The target was a leucine-rich repeat protein from Perkinsela sp. CCAP 1560/4, possibly a single domain of it, and the binder was an antibody Fv.

Target sequence: MLHGSVGLRTLSEPLVHLDLSINRLVGPVDLTELPRNLKTLSLWNNRIRQSVVFFGHLPPNLEYIWFHYIARTNQIGELRGTSTESVERLGEMFRGISLEHIHIE

Starting design: VH: EVKLEESGGGLVQPGGSMKLSCVASGFKFRQYPMNWVRQSPEKGLEWVAEIMLKFSKYGTHYAESVKGRFTISRDDSKSSVYLQMNNLRPEDTGIYYCTRYDDDHRYYWGQGTLVTVSA VL: DIVLTQSPASLAVSLGQRATISCRASESVEIDGEQLLNWFQQKPGQPPKLLIYSGSNLASGVPARFSGSGSGTDFSLNIHPMEEDDIAMYFCQQLSLFSSTFGGGTKLEIK

This is the structural model for those sequences.
Amino acid sequence: MLHGSVGLRTLSEPLVHLDLSINRLVGPVDLTELPRNLKTLSLWNNRIRQSVVFFGHLPPNLEYIWFHYIARTNQIGELRGTSTESVERLGEMFRGISLEHIHIE
Amino acid sequence: EVKLEESGGGLVQPGGSMKLSCVASGFKFRQYPMNWVRQSPEKGLEWVAEIMLKFSKYGTHYAESVKGRFTISRDDSKSSVYLQMNNLRPEDTGIYYCTRYDDDHRYYWGQGTLVTVSA
Amino acid sequence: DIVLTQSPASLAVSLGQRATISCRASESVEIDGEQLLNWFQQKPGQPPKLLIYSGSNLASGVPARFSGSGSGTDFSLNIHPMEEDDIAMYFCQQLSLFSSTFGGGTKLEIK
Repeated sequence: MLHGSVGLRTLSEPLVHLDLSINRLVGPVDLTELPRNLKTLSLWNNRIRQSVVFFGHLPPNLEYIWFHYIARTNQIGELRGTSTESVERLGEMFRGISLEHIHIE
Repeated sequence: EVKLEESGGGLVQPGGSMKLSCVASGFKFRQYPMNWVRQSPEKGLEWVAEIMLKFSKYGTHYAESVKGRFTISRDDSKSSVYLQMNNLRPEDTGIYYCTRYDDDHRYYWGQGTLVTVSA
Repeated sequence: DIVLTQSPASLAVSLGQRATISCRASESVEIDGEQLLNWFQQKPGQPPKLLIYSGSNLASGVPARFSGSGSGTDFSLNIHPMEEDDIAMYFCQQLSLFSSTFGGGTKLEIK
């Protein structure tokens, strides 16, 4: 069981799939500089407590970041950041986060 | 519109085998875990099996009552989930639903396919 | 596995009155304050339909006369006022990370 935090900004650039689900990670989570080849990131069933999660220009082939499945053991208030994607598209990518909590600045 | 369509049910003798199929449409199938749930008058609703995503190496989970006899699988290119049922018993009789419970708290069910295990 | 016990097995309620269905879990279904307990309605010839998720939240499109309450091991589904359209079977379901179980069901009828 992993615990503590993970530095997503320091991950290797060749990384395509990262499954951190079912751990005791507490964050913070920062999505502003994800590996450029990343397609999937699973964070569900952790202990993240974060009122705002920031994102930047997401990896071009990103399919999803999975925040909640089955139980909402993470407590995430909103996602806020910059993107050329629509909010609807971001809602498909940010799985488990309601559209009303996704903000493009 | 999300749509789940089961097929492959029918009559089979005890000890026999059967493979159920479920074809999905209206959503990005490869991004969702899929489940089978069965229902009989005697036992009510019973969760049967779950299959996870490719990136989780298609991890599978089974109810104790079917472990070792049933195998769930999926083909993401065909948007399909399957249930291979071996060594069938009369208590496996029921309507088999494929289901998806998504992260916006919607629970999708097919119409079900009837499996009858009888001599 | 968590065993869910529903009571009563059958219930008859007059139109306009309150129907209350109980679901008791053999161990807590709470994870980090979230109650992993759903309620379903099932009418003859149809698959189950989600009414309540996470113990007390109303599913999309479900009338406000349905409500869920409870925490830990003891949960209730309330229907008030009772309407003819509510004649159905009702099931509770718990979700765990790698499995799920259902209650035995409660048949709801008009008195």

The site spanned strand residues H17, D19, Y64 and W66, helix residue R89, and loops including S21–N23, W44–N45, H68–T73 and R95–G96. All structures and outcomes here were computed, and none was measured. Numbering runs sequentially along each chain, with binder residues marked heavy or light and target residues unmarked. Each variant was built on the best design so far, the incumbent.

## Variant 1

Heavy L53→I in CDR-H2 was paired with light S96→N in CDR-L3. The starting design could not be placed reliably on the target, so neither old residue had known partners. The predicted effect on binding was an impairment, and the starting design stayed. The variant's placement was also uncertain, leaving no contacts to explain the difference.

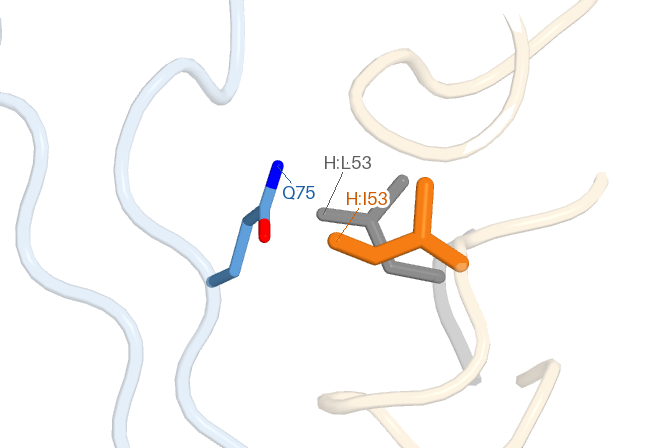
Heavy L53→I near Q75, with the old binder laid onto the new pose, the old side chain gray, the new one orange and target residues blue. Throughout, dashed lines are the polar contacts of just the one model drawn; the discussion ignores those that don't recur across predictions.

## Variant 2

Heavy L53→P came with light L97→I in CDR-L3, again at positions without known partners. In predicted binding, the advantage went to the variant, which became the incumbent. A credible pose emerged, with heavy P53 against W66 and light I97 against N45. Proline restricts the backbone and sits well on aromatic rings, so it may have steadied CDR-H2, although either replacement could have been responsible.

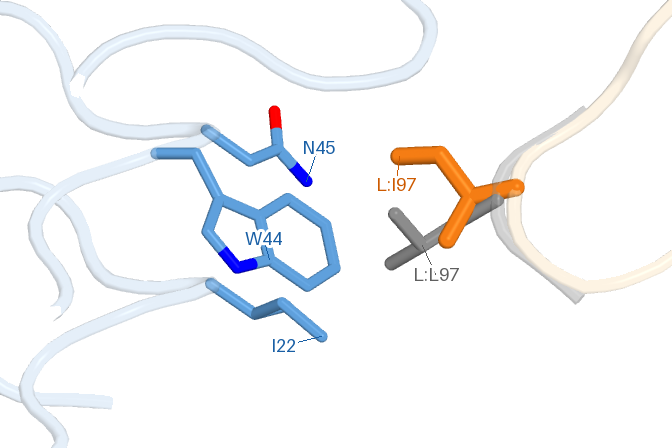
Light L97→I with target I22, W44 and N45.

## Variant 3

Heavy P53→R replaced the proline on W66, and light E34→H replaced a CDR-L1 glutamate hydrogen-bonded to the backbone of R72. The modelled interface bound far worse, and the incumbent stood. No dependable pose remained. Losing either the compact ring or the carboxylate might have accounted for that.

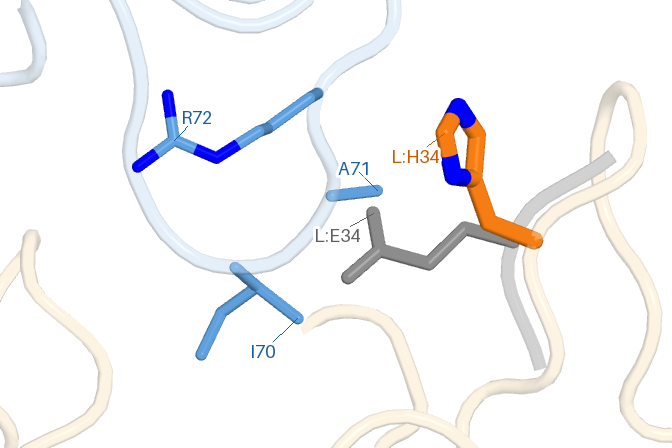
Light E34→H near I70, A71 and R72, with the variant laid onto the earlier design's pose.

## Variant 4

Light E34→V alone changed the side chain that bonded to the R72 backbone. The model suggested that this greatly hindered recognition of the target, and it was not kept. The Fv could no longer be placed with confidence. Valine cannot hydrogen-bond through its side chain, and histidine is shorter than glutamate and lacks its negative charge, so both results fitted a need for a long, acidic acceptor here.

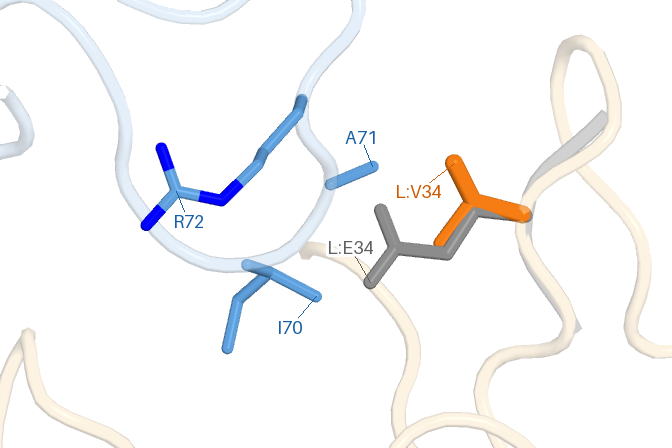
Light E34→V near I70, A71 and R72, with the variant laid onto the earlier design's pose.

## Variant 5

Heavy P53→K changed the contact with W66, while light S96→A changed a serine that only grazed I70. This variant was dropped, with far weaker predicted binding and an unresolved pose. Lysine, like arginine earlier, put a flexible cation in place of a rigid ring. That may have suited W66 poorly, but neither was tested alone.

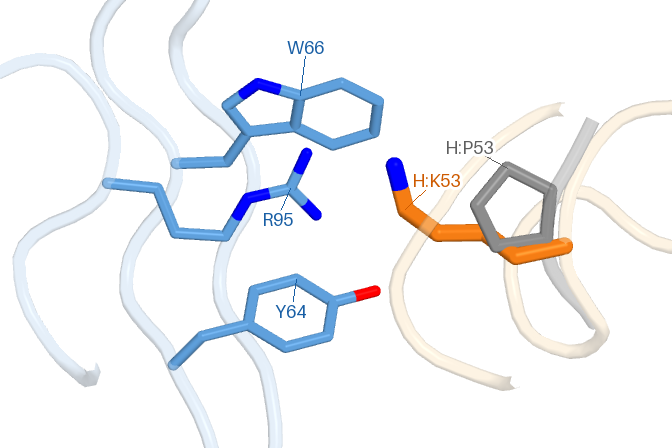
Heavy P53→K near Y64, W66 and R95, with the variant laid onto the earlier design's pose.

## Variant 6

Heavy S56→T altered a CDR-H2 residue that brushed D19 and W66. Light D32→T altered a CDR-L1 aspartate that formed a salt bridge with R47 and rested on T73. Grafting both onto the incumbent greatly loosened its predicted grip, so neither was retained. The pose became unreliable. The missing charge was a plausible cause, though the added methyl at heavy 56 could also have mattered.

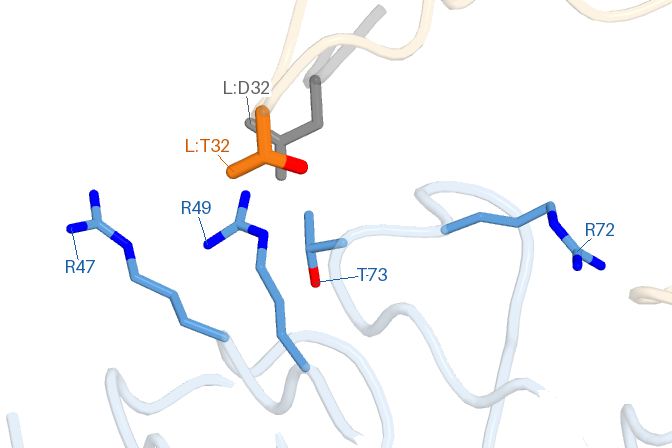
Light D32→T with target R47, R49, R72 and T73.

## Variant 7

Heavy Q31→Y in CDR-H1 accompanied heavy D103→K in CDR-H3. Heavy Q31 had lain against Y64, its backbone hydrogen-bonded to R95. Heavy D103 had touched R95 and G96, bonding to the G96 backbone and, through its own backbone, to R72. The forecast for binding was a large impairment, and the incumbent remained. No trustworthy pose was found. Lysine may have been repelled by the arginines, and tyrosine's bulk may have contributed.

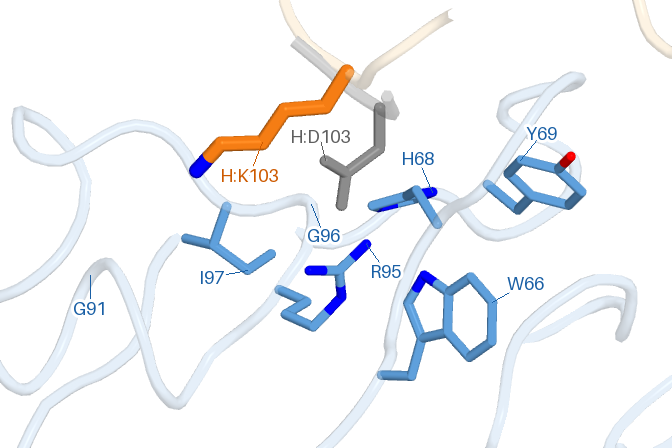
Heavy D103→K with target W66, H68, Y69, R95 and G96.

## Variant 8

Heavy P33→T replaced a CDR-H1 proline nestled against W66 and Y69, and light D32→G removed the side chain that met R47 and T73. In computed binding, the incumbent kept its place by a wide margin. The variant had no settled placement. Both replacements probably made their loops more flexible, and the acid at light 32 was again missing, but these effects could not be separated.

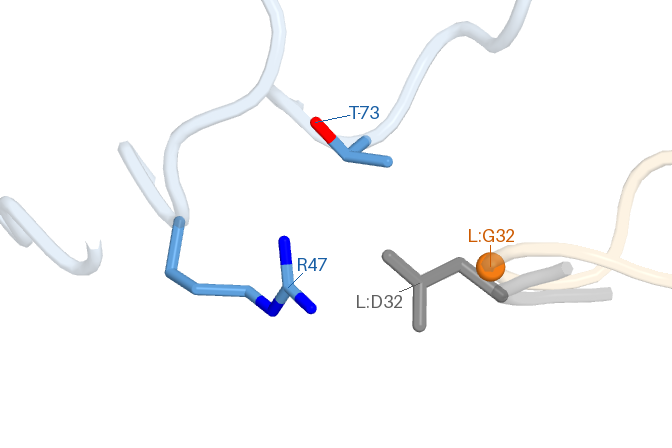
Light D32→G near R47 and T73, with the variant laid onto the earlier design's pose.

## Variant 9

Two CDR-H3 residues changed: heavy Y101→L, where tyrosine had leaned on I70, and heavy H105→F, where histidine had skimmed R72. The interface was predicted to bind far worse, and the pair was discarded. Its pose was too uncertain to interpret. Both replacements removed polar groups, which might have disturbed the loop.

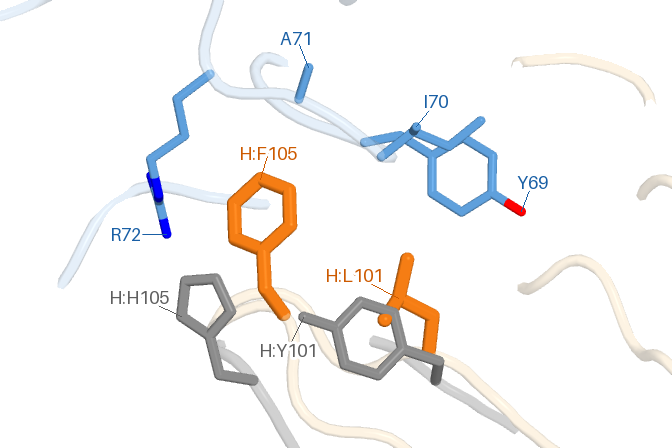
Heavy Y101→L and H105→F with target Y69, I70, A71 and R72.

## Variant 10

Heavy R30→H replaced a CDR-H1 arginine salt-bridged to E63, and heavy D103→W replaced the aspartate contacting R72, R95 and G96. The model suggested that the pair enhanced recognition, and both entered the incumbent. Heavy H30 hydrogen-bonded to E63. Heavy W103 gave up the bond to G96 but kept its backbone bond to R72 and lay across W66, R95 and G96. A broad ring plausibly suited this aromatic and arginine-lined patch, though its share of the gain was not isolated.

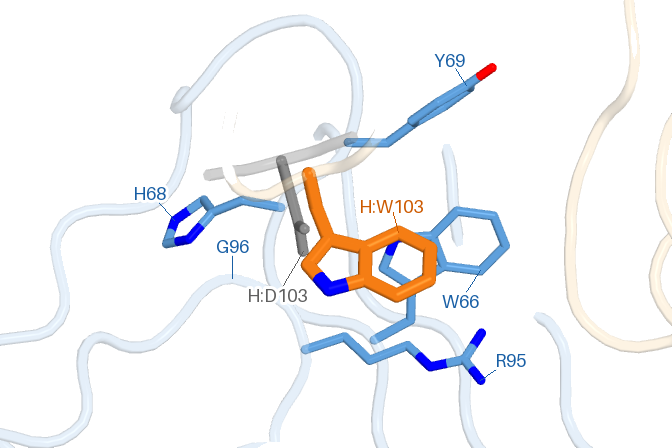
Heavy D103→W with target W66, H68, Y69, R95 and G96.

## Variant 11

Heavy E50→I replaced a CDR-H2 glutamate that hydrogen-bonded to Y69. This variant was a keeper, with far stronger predicted binding, and became the incumbent. The isoleucine made only slight contact with Y69, but new interactions appeared farther along the loop. Heavy K57 settled against D19 and bonded to it through its own backbone, while heavy Y58 bonded to the S21 backbone. Removing a charge that was costly to bury may have let CDR-H2 seat more closely.

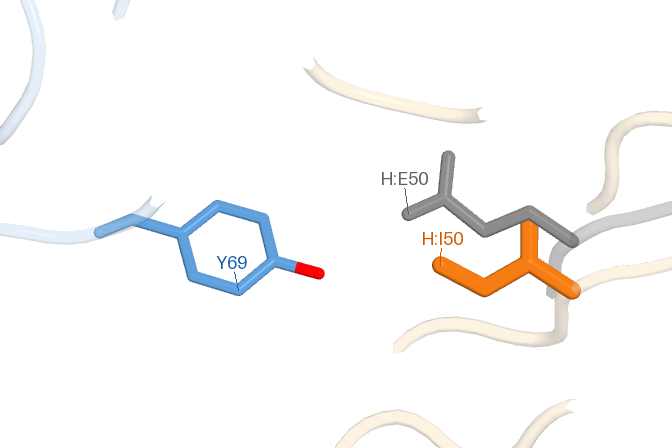
Heavy E50→I with target Y69.

## Variant 12

Heavy W103→M changed the ring that by now covered W66, Y69, R95 and G96. Light F98→K changed a CDR-L3 ring lying on I22 and W44. Adding them to the incumbent sharply loosened its modelled grip, and they were set aside. No reliable pose survived. Methionine lacks tryptophan's flat face, and lysine brought charge to a nonpolar patch, so either could have been at fault.

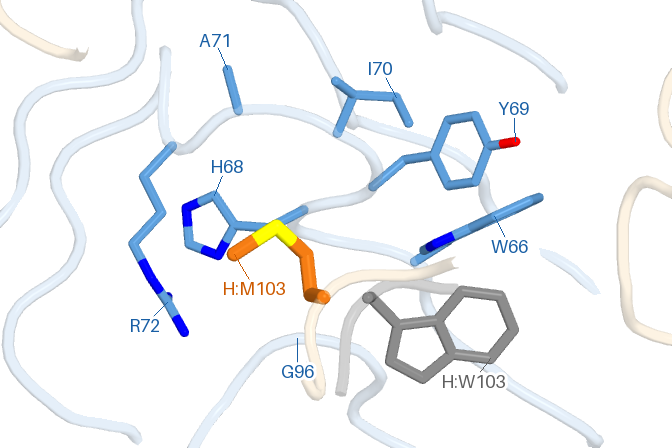
Heavy W103→M with target W66, H68, Y69, R72 and G96.

## Variant 13

Heavy K57→Y replaced the lysine that rested on D19 and bonded to it through the backbone. The computed effect on binding was an impairment, so the lysine stayed. Tyrosine found no lasting partner, and heavy M52 lost touch with Y69. Although the hydrogen bond had come from the main chain, it apparently depended on the side chain, perhaps because a flexible cation fitted beside acidic D19 better than a ring.

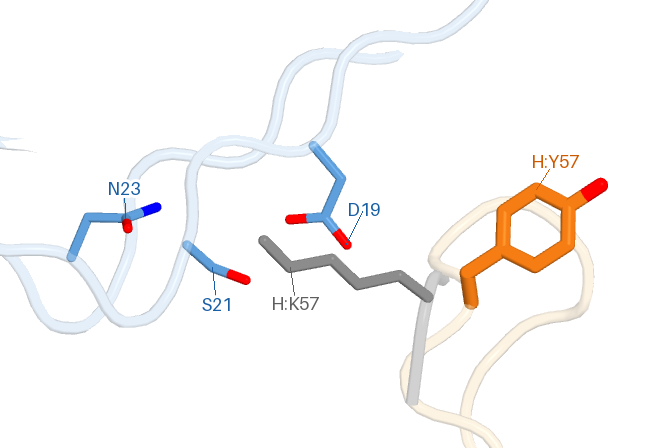
Heavy K57→Y with target D19, S21 and N23.

## Variant 14

Heavy Y101→K, at the I70 contact, was combined with light L36→I, at a CDR-L1 contact with A71. Predicted binding was roughly a tie, and the incumbent was retained. Light I36 still met A71, while heavy K101 just reached Y69 and I70. Heavy M52 parted from Y69, heavy P53 from W66 and heavy W103 from G96. The contacts did not explain why these losses cost so little, but tyrosine at heavy 101 appeared dispensable in this setting.

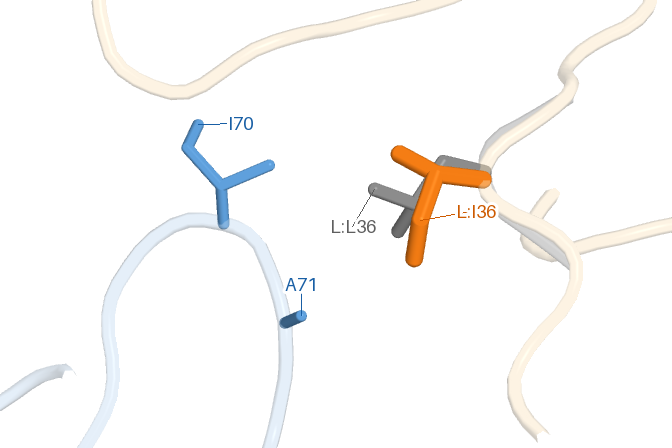
Light L36→I with target I70 and A71.

## Variant 15

Heavy Q31→Y, at the contact with Y64 and R95, was paired with light I97→T, whose isoleucine now lay against W44. The interface was expected to bind far worse, and the incumbent held.

Heavy Y31 kept the old contacts, bonded to the E63 backbone and leaned on R95, while light T97 still touched W44. Heavy F55 reached T40, and heavy D102 formed a salt bridge with R95. However, heavy K57 left D19 and heavy M52 left Y69. The new contacts may have come at the expense of CDR-H2 seating, though neither replacement could be blamed alone.

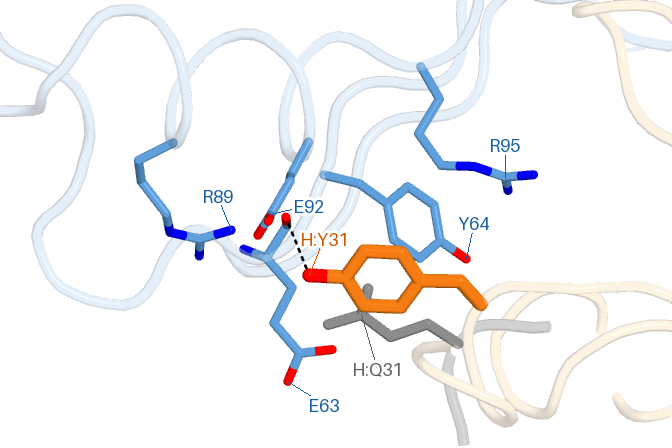
Heavy Q31→Y with target E63, Y64, R89, E92 and R95.

## Variant 16

Heavy Y32→K replaced a CDR-H1 tyrosine in faint contact with R95. The model suggested that this severely hindered recognition, and it was not adopted. The lysine put positive charge close to R95. The heavy F55 contact with T40 and the heavy D102 bridge to R95 reappeared, and heavy W103 formed a backbone-to-backbone bond with Y69. Meanwhile, heavy K57 lost D19 and heavy Y58 lost its bond to the S21 backbone. Repulsion may have shifted the Fv enough to unseat CDR-H2.

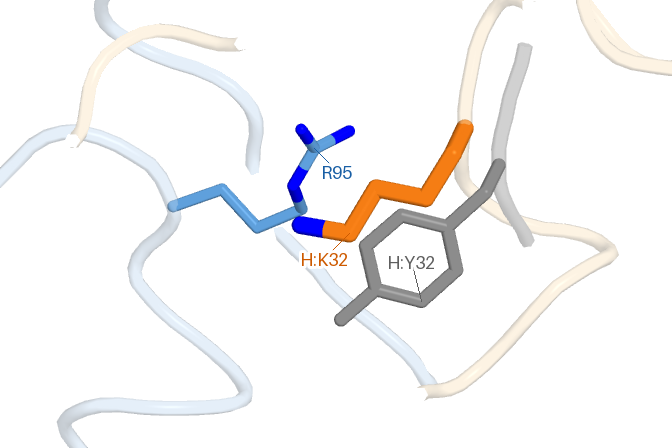
Heavy Y32→K with target R95.

## The final design

Variant 11 was best overall, with far better predicted binding than the start and a confidently modelled interface. It carried heavy R30→H, E50→I, L53→P and D103→W, together with light L97→I.

Final sequence: VH: EVKLEESGGGLVQPGGSMKLSCVASGFKFHQYPMNWVRQSPEKGLEWVAIIMPKFSKYGTHYAESVKGRFTISRDDSKSSVYLQMNNLRPEDTGIYYCTRYDWDHRYYWGQGTLVTVSA VL: DIVLTQSPASLAVSLGQRATISCRASESVEIDGEQLLNWFQQKPGQPPKLLIYSGSNLASGVPARFSGSGSGTDFSLNIHPMEEDDIAMYFCQQLSIFSSTFGGGTKLEIK

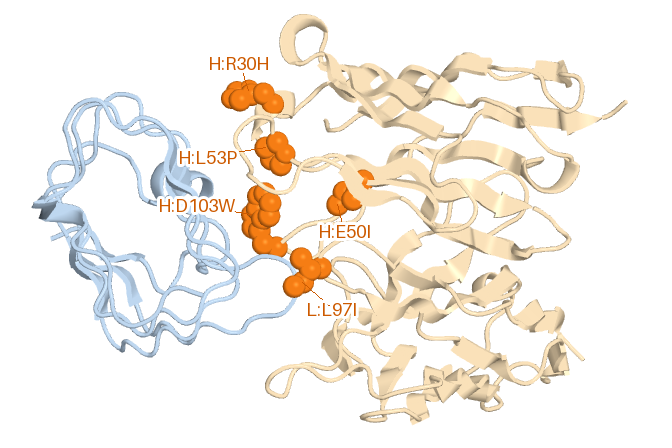
The final complex, with the target pale blue, the binder pale orange and side chains differing from the start as orange spheres.

## What the predictions favored

The predictions favored rings and nonpolar side chains around W66 and Y69: proline at heavy 33 and 53, methionine at heavy 52 and tryptophan at heavy 103. This pattern rested on contacts and paired replacements, as did the case for light I97 and F98 at W44, and for heavy H30 and Q31 as polar partners of E63 and R95.

Single replacements gave firmer evidence. They favored nonpolar isoleucine over glutamate at heavy 50, lysine at heavy 57 beside D19, and glutamate at light 34 for the R72 backbone. Heavy Y58 supported the D19 contact region by bonding to S21 and lying on I22 and W44. Aspartate at light 32 also seemed worth keeping, although its R47 salt bridge was absent from the final model.

The predictions argued against positive charge at heavy 32 beside R95 and, less directly, against cations at heavy 53 and 103 or tyrosine at heavy 31. They also disfavored gaining contacts elsewhere at the cost of CDR-H2's hold on D19 and S21.